# Minibinder mutations against an invasion associated locus B family protein

The target was an invasion associated locus B family protein from Alphaproteobacteria.

Target sequence: MYFKNIKYYIFIIAIFVLFQAHLSNINANSYELNKNRIYIQDKFIGYLKAEGDFWSVTCEENNTKDCSMSQFVKSKSDDTTLSILINNKNYMFVTIMNVYDTESLADKITLLTSSRGMNFDLDNKDCYENSCEYSISMQNPLIEKLLADDKFIIGIKNLKKNNTIGYLINSIGFAEMYKQLENK

Starting binder: MTRQEILLLIMQLRDYAKKQGIEVVIFGPSRDELQIEFKASPDKAEQAEEIRKAFETLIARLRRR

Backbone model:
């Protein structure tokens, strides 16, 4: 009745059935848990490709060439937080977060470099409930300053208070992290 | 920023928080409905609140775009 190999087929089928049952249980229960966590567990959002003292490079998990580098800076004068994101197409985005009155912020912000007094304006002010985003397409003069300088300042004028909030941005390690951004 | 860039920035903010001794768990039914849970010692509560507001800012952008 039994072939010499029938018990191996039964064993293989049993392993396959246990594996399929395990996968089905994982998918059913993990779908609910993983639907709640799957975009949070970083496997489906991206991965940290490189990390320096001041800059981090994160890439999309499904596209290792689609990366961005960022730094976060807490204000010393208020409770706002600034982020800088540079994508692999050389766009720089500056976002001011936790802003109480976005209409009070100027339409442009200024990036002040430390050498030779060059300034760069970021525009395209796009505000949300408690944040504003500004952007610039980085050209060679700005890139060369970021590669050369140790620090720069972002100044944001508050038109209602008639003051300027400064954020000190560290560019130490910028060159190493910038090399991690490949542009296809 | 694109939606993918906002997601990457959320990841980098979580890594920033971890460097400050604040663990962040990000979860939710979809990318448009992300939620956050913090684990921080009581002496970091004010710093954790500031970081939470930054997360909520970025997560809210995903809901609109």
């Amino acid at each position: 009745m039994y072939f010499k190999n029938i018990k191996y087929y039964i064993f293989i089928i049993a392993i396959f059935v246990l594996f399929q049952a395990h996968l089905s249980n994982i998918n059913a229960n993990s779908y609910e848990l993983n639907k709640n966590r799957i975009y949070i567990q970083d496997k489906f959002i991206g991965y940290l490709k490189a990390e320096g003292d001041f800059w981090s490079v994160t890439c999309e998990e499904n596209n290792t060439k689609d990366c961005s580098m960022s730094q976060f800076v807490k204000s010393k004068s208020d409770d706002t937080t600034l982020s800088i994101l540079i994508n692999n197409k050389n766009y720089m985005f500056v976002t001011i977060m936790n802003v109480y009155d976005t209409e009070s912020l100027a339409d442009k912000i200024t990036l002040l470099t430390s050498s030779r007094g060059m300034n760069f304006d970021l525009d395209n002010k796009d505000c949300y409930e408690n944040s504003c985003e500004y952007s610039i397409s980085m050209q060679n003069p700005l890139i060369e300053k970021l590669l050369a300088d140790d620090k720069f300042i972002i100044g944001i004028k508050n038109l209602k208070k008639n003051n300027t909030i400064g954020y000190l941005i560290n560019s130490i390690g910028f060159a190493e992290m910038y090399k991690q951004l490949e542009n296809k | 920023m694109t939606r993918q860039e906002i997601l990457l920035l959320i990841m980098q903010l979580r890594d920033y928080a971890k460097k400050q001794g604040i663990e962040v768990v990000i979860f939710g039914p979809s990318r448009d409905e992300l939620q956050i849970e913090f684990k921080a010692s009581p002496d970091k509560a004010e710093q954790a609140e500031e970081i939470r507001k930054a997360f909520e800012t970025l997560i809210a952008r995903l809901r609109r775009r």

All structures and binding effects below, however plausible, were computed rather than measured.

## 1. P29Y+S30V

Binder loop residues P29 and S30 had no stable contact with the target. After P29Y+S30V, the binder was predicted to bind more loosely, and the starting design remained the reference. Y29 packed against target Q41, V30 found no partner, and the binder shifted position. The bulkier loop may have disturbed the fit.

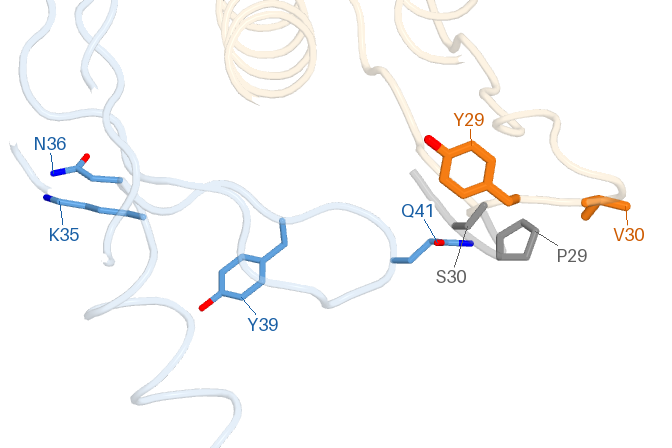
P29Y+S30V near target K35, N36, Y39 and Q41, with old side chains gray, new ones orange and target residues blue. Here and below, any dashes link polar atoms that lie close in one sampled model; the discussion ignores those that don't recur across predictions.

## 2. L13V+R31I

Binder L13, in the first helix, packed against target F72, while loop residue R31 had no lasting partner. The predicted annotation for L13V+R31I was strongly affinity-reducing, and the mutant was dropped. It could not be placed reliably on the target. Valine may have been too short for F72, or isoleucine unsuited to the loop.

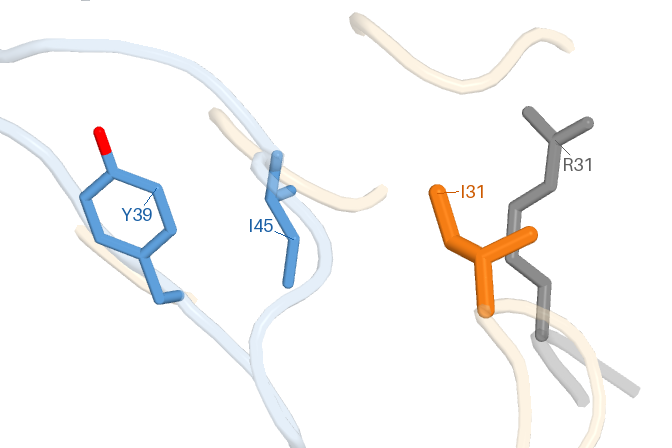
R31I with target Y39 and I45.

## 3. M1F+R31Y

Binder M1 lay against target L85, F93 and E133, hydrogen-bonding to E133 through its backbone; R31 was unengaged. Under M1F+R31Y, the interface was predicted to become much weaker, so the reference stood. Again no trustworthy binding arrangement emerged. Both such mutants had replaced R31, but each carried another mutation that could have been responsible.

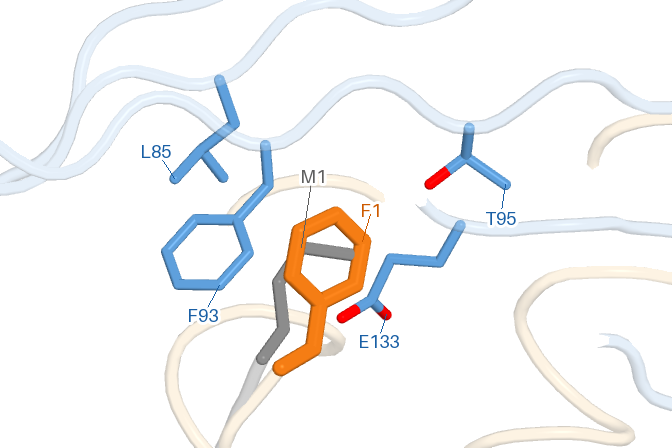
M1F with target L85, F93, T95 and E133.

## 4. A54L

Binder A54, in the second helix, touched target M97. After A54L, the binder was predicted to bind tighter, and this mutant became the reference. L54 kept M97 and also reached target T81, suggesting that leucine filled space alanine had left open. Binder Q12 gained packing on target S70, while binder I26 and K53 lost target I40 and N98, respectively.

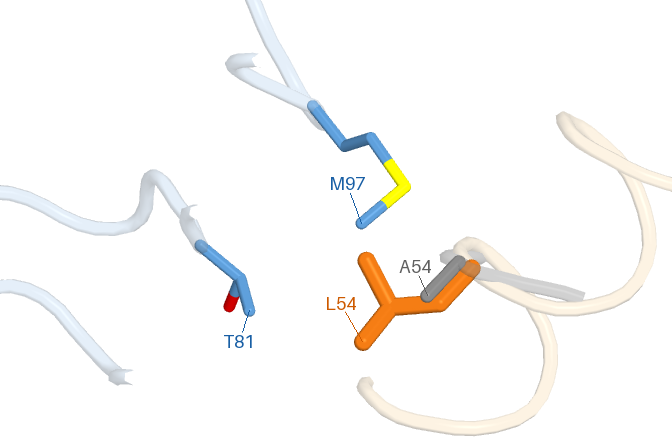
A54L with target T81 and M97.

## 5. Q12E+R14V

In the first helix, binder Q12 packed and hydrogen-bonded among target S56, T58 and S70, and also bonded to the S68 backbone. Binder R14 rested on target I38. Q12E+R14V was annotated as affinity-neutral in the prediction and was not kept. E12 only packed against target S70 and F72, and V14 lost contact. A new salt bridge from binder R65 to target D126 may have compensated.

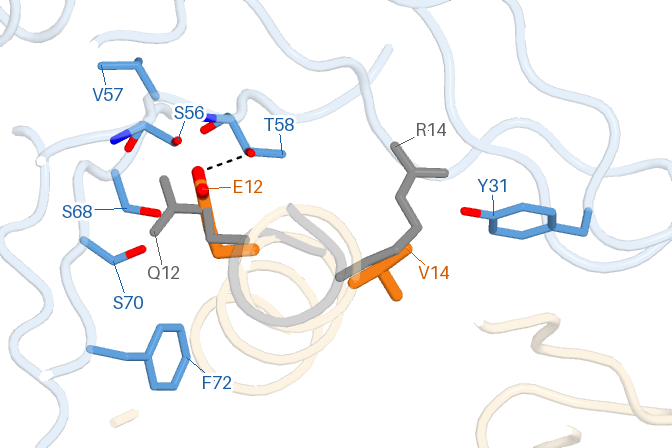
Q12E+R14V with target Y31, S56, V57, T58, S68, S70 and F72.

## 6. Q12N+L13K

Binder Q12 held its hydrogen-bond network around target T58, and L13 sat against target F72. Under Q12N+L13K, the modelled interface became far weaker, leaving the reference unchanged. N12 bonded only to target S70, both new residues touched F72, and binder L9, K19 and T57 each lost a contact. Since the previous mutant had tolerated losing the network, lysine's charge beside a hydrophobic patch was a plausible, though unisolated, cause.

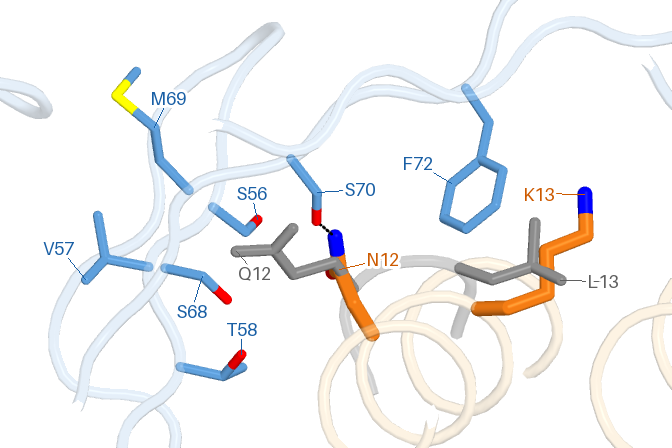
Q12N+L13K with target S56, V57, T58, S68, M69, S70 and F72.

## 7. M11E

Binder M11, in the first helix, packed against target I38, G46, Y47 and T58. After M11E, the binder was expected to bind as before, and methionine stayed. E11 touched target I45 and T58; binder R65 gained a salt bridge to target D126, and binder T57 lost its hydrogen bond to target N130. The site may have been open enough to keep the carboxylate solvated.

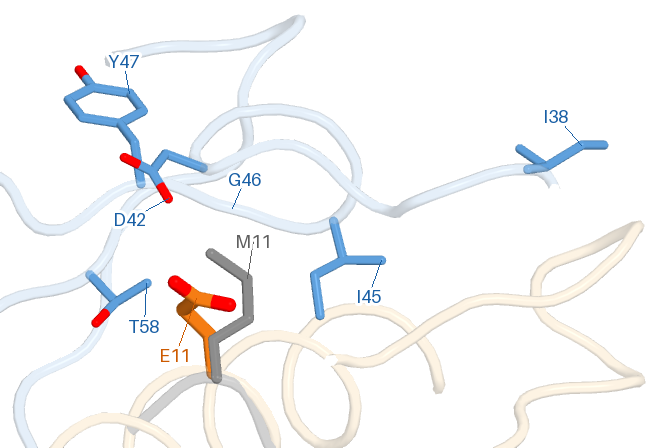
M11E with target I38, D42, I45, G46, Y47 and T58.

## 8. P29S+E50N

The backbone of binder P29 hydrogen-bonded to target Q41, and E50, in the second helix, formed a salt bridge with target K74. The computed annotation for P29S+E50N was affinity-neutral, and neither mutation was retained. S29 merely grazed target I38, and N50 grazed K74. Both lost interactions probably contributed little, as is common where water competes for polar groups.

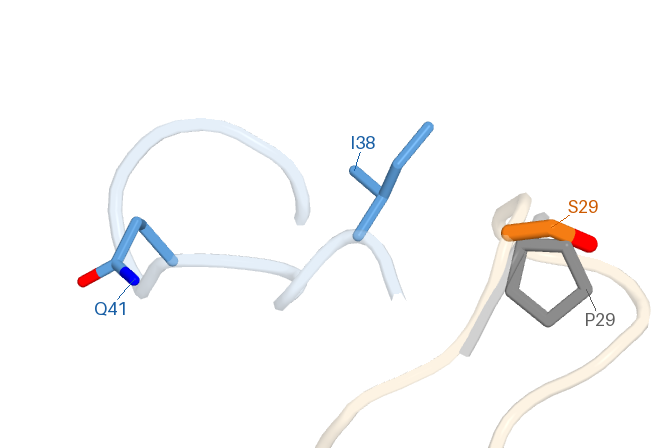
P29S with target I38 and Q41.

## 9. L34Y

Binder loop residue L34 packed against target I40. Under L34Y, the predicted interface became neither stronger nor weaker, so leucine stayed. Y34 kept the same partner, while binder M11 picked up target R37 and binder R65 paired with target D126. Either an aliphatic or an aromatic side chain apparently sufficed against I40.

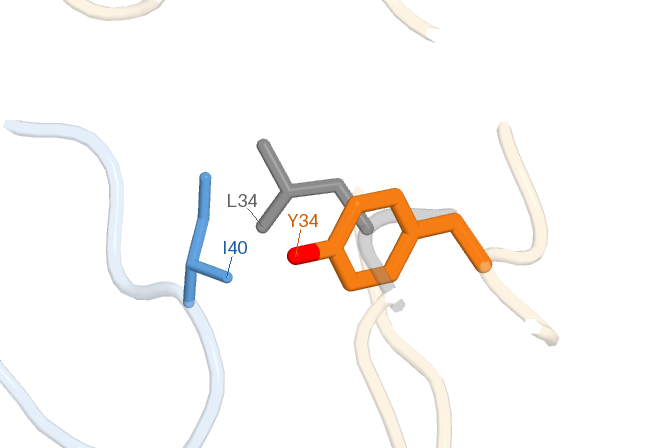
L34Y with target I40.

## 10. G28A

Binder G28, in a loop, only brushed target I40 and Q41. After G28A, the binder was predicted to bind about as well as the reference, which was kept. The added methyl group packed against I40 but probably buried too little surface to matter.

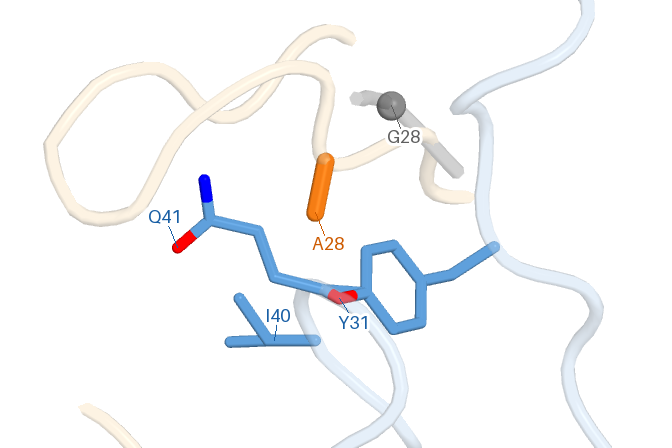
G28A with target Y31, I40 and Q41.

## 11. F27Y+R61M

Binder F27, in the first strand, had no regular target partner. Binder R61, in the second helix, packed and hydrogen-bonded with target Y128 and formed a salt bridge with target E133. The modelled annotation for F27Y+R61M was affinity-neutral, and the mutant was set aside. Y27 remained unengaged, while M61 packed against target T95. Binder R65 took over the E133 salt bridge, possibly cushioning the loss of arginine.

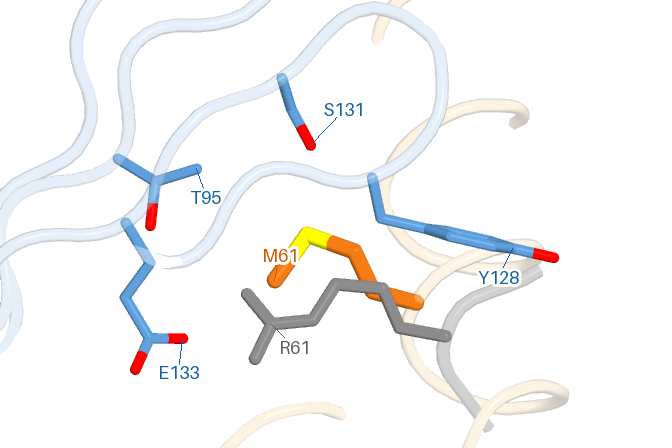
R61M with target T95, Y128, S131 and E133.

## 12. Y16D

Binder Y16, in the first helix, packed against target F72. Under Y16D, the interface was expected to keep about the same strength, and the reference held. D16 scarcely reached F72, but binder Q12 and L58 now packed against it, with Q12 letting go of target T58. These residues may have replaced the cover that tyrosine had provided.

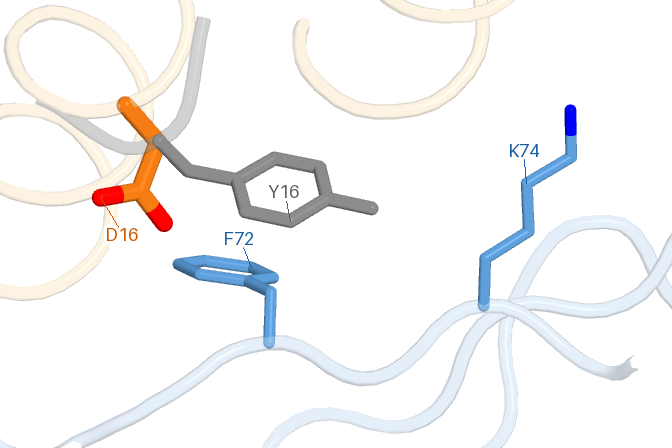
Y16D with target F72 and K74.

## 13. T57I

Binder T57, in the second helix, packed against target M97 and hydrogen-bonded to target N130. After T57I, computed binding was little changed, so threonine stayed. I57 lacked the hydroxyl but packed against target M97, N98 and N130. The extra packing seemed to balance the lost bond.

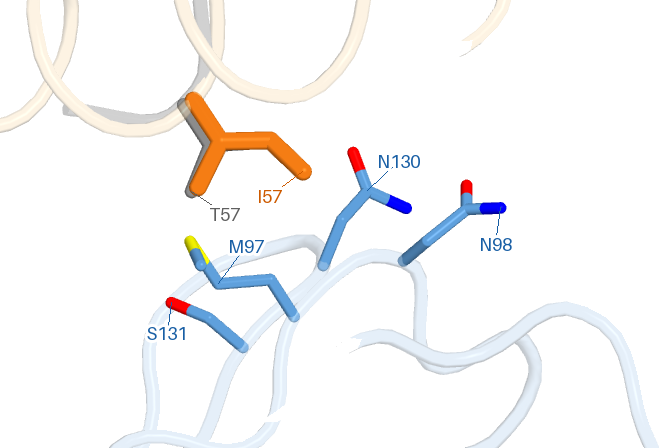
T57I with target M97, N98, N130 and S131.

## 14. M1F+I26L

Binder M1 packed against target L85 and F93 and bonded through its backbone to target E133; strand residue I26 had no persistent contact. The predicted annotation for M1F+I26L was strongly affinity-reducing, and the mutant was discarded. F1 kept methionine's contacts and added packing on E133, while L26 reached target I38, so the contacts did not explain the drop. M1F had now appeared in two much poorer mutants, making the rigid ring suspect, though it was never tested alone.

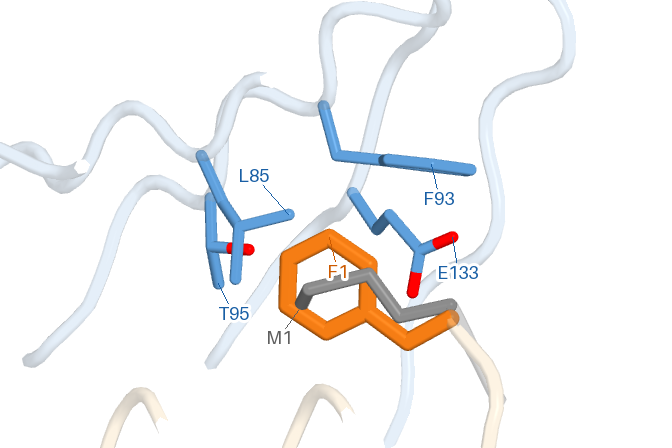
M1F with target L85, F93, T95 and E133.

## 15. L8D+R61K

Binder L8, in the first helix, packed against target T58 and C59, while R61 engaged target Y128 and E133. Under L8D+R61K, the modelled interface was about as strong as before, and the reference stayed. D8 hydrogen-bonded to target S68, and K61 kept the E133 salt bridge but not Y128. Hydroxyl groups on this part of the target's sheet may have let a polar residue substitute for leucine.

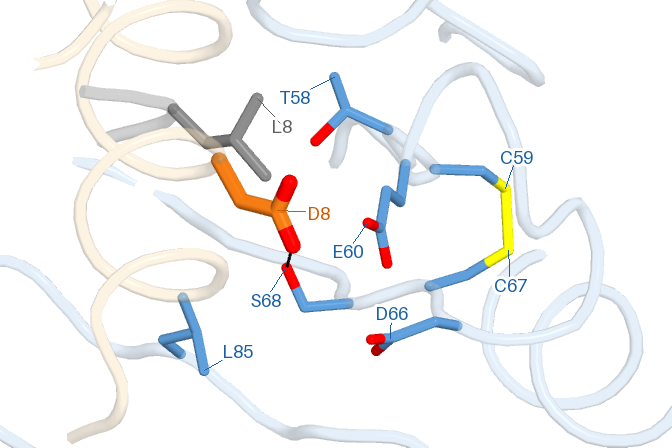
L8D with target T58, C59, E60, D66, C67, S68 and L85.

## 16. Q12E+Y16F

Binder Q12 bonded to target S56, T58, S68 and S70, and Y16 leaned on target F72. After Q12E+Y16F, the binder was expected to bind much as before, and neither mutation was carried forward. E12 retained only S56, while F16 still packed against F72, suggesting that the tyrosine hydroxyl was dispensable. As with the earlier Q12E mutant, binder R65 paired with target D126, perhaps offsetting the lost bonds.

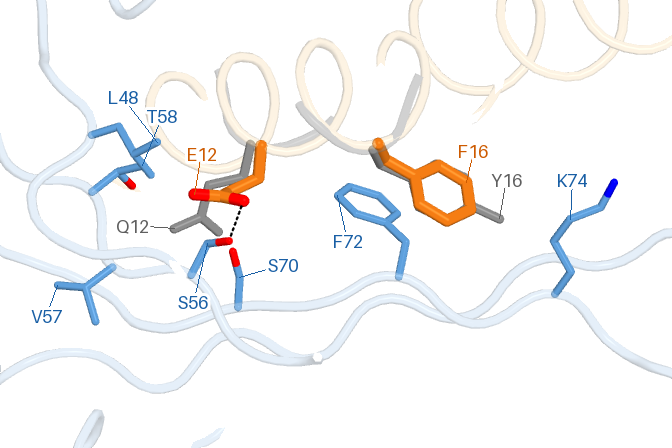
Q12E+Y16F with target L48, S56, V57, T58, S70, F72 and K74.

## 17. Q12H+K18R

Binder Q12 occupied the serine- and threonine-rich patch around target T58, while K18, further along the helix, had no stable partner. The computed annotation for Q12H+K18R was affinity-enhancing, and this mutant became the reference. H12 hydrogen-bonded to target S56, T58 and S68 and packed against S56, V57, T58, M69 and S70, although binder M11 lost T58. R18 formed a salt bridge with target E51. A flat, polar ring lying on the sheet and an added charge pair could each have helped; their contributions were not separated.

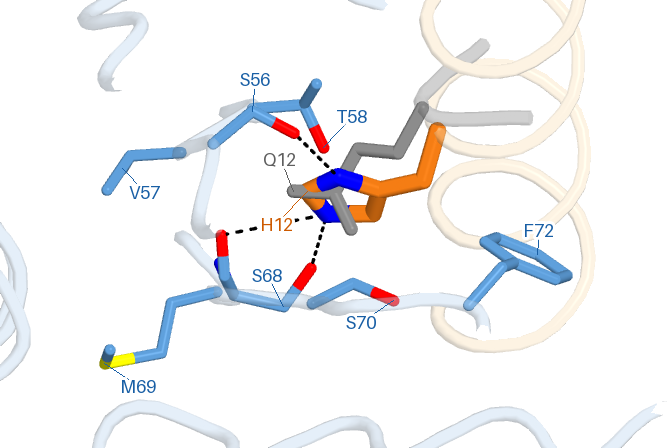
Q12H with target S56, V57, T58, S68, M69, S70 and F72.

## 18. G28S+K39E

Binder G28 lightly touched target Y39, I40 and Q41, and binder K39, in the second strand, grazed target Y31. Under G28S+K39E, the predicted interface became neither stronger nor weaker, and the reference was retained. Neither new residue held a contact, though binder L7 gained packing on target I40. Both positions were probably too peripheral to matter much.

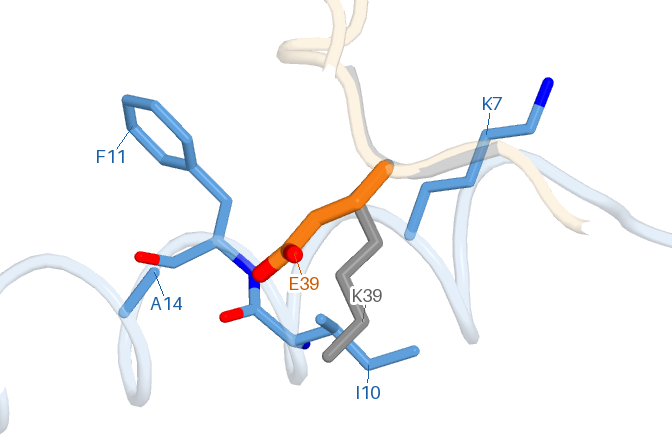
K39E, with the old binder laid onto the new pose, alongside target K7, I10, F11 and A14.

## The best design and what the target favored

The best design carried Q12H+K18R+A54L and was predicted to bind far better than the starting binder.

Final binder: MTRQEILLLIMHLRDYARKQGIEVVIFGPSRDELQIEFKASPDKAEQAEEIRKLFETLIARLRRR

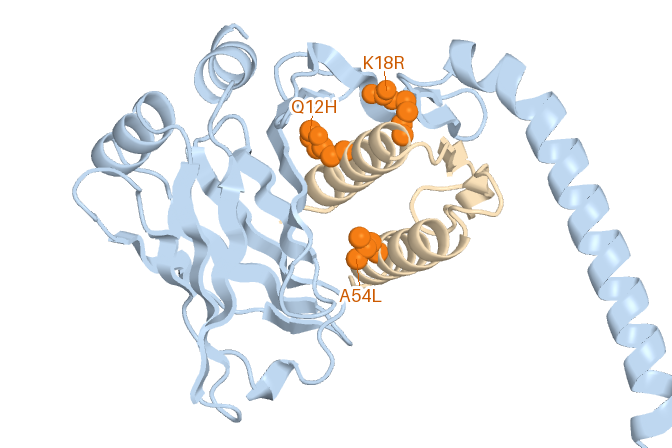
The whole final complex, with the target pale blue, the binder pale orange and side chains differing from the start as orange spheres.

The predictions favored an interface carried by two helices. On the first, they favored histidine at binder position 12, combining packing with hydrogen bonds to target S56, T58 and S68, together with arginine at 18, which joined binder K19 in pairing with target E51. On the second, they favored leucine over alanine at 54, against target T81 and M97, the only gain traced to a single mutation.

Around these, the best model kept hydrophobic binder residues on hydrophobic target surfaces: M1 on L85 and F93, L9 on F72 and L85, L13 on F72, and L58 on M97. Basic binder residues R61 and R64 faced the acidic target patch of D126 and E133. Binder positions 8, 11, 16, 28, 34, 50, 57 and 61 accepted the substitutions tried without a predicted gain, so an extra contact alone was a poor guide.

The predictions argued against shortening or charging binder L13, placing phenylalanine at position 1, replacing R31 with a hydrophobic residue, or enlarging loop positions 29 and 30 together. Each warning came from double mutants, so those combinations were more clearly disfavored than any one mutation within them.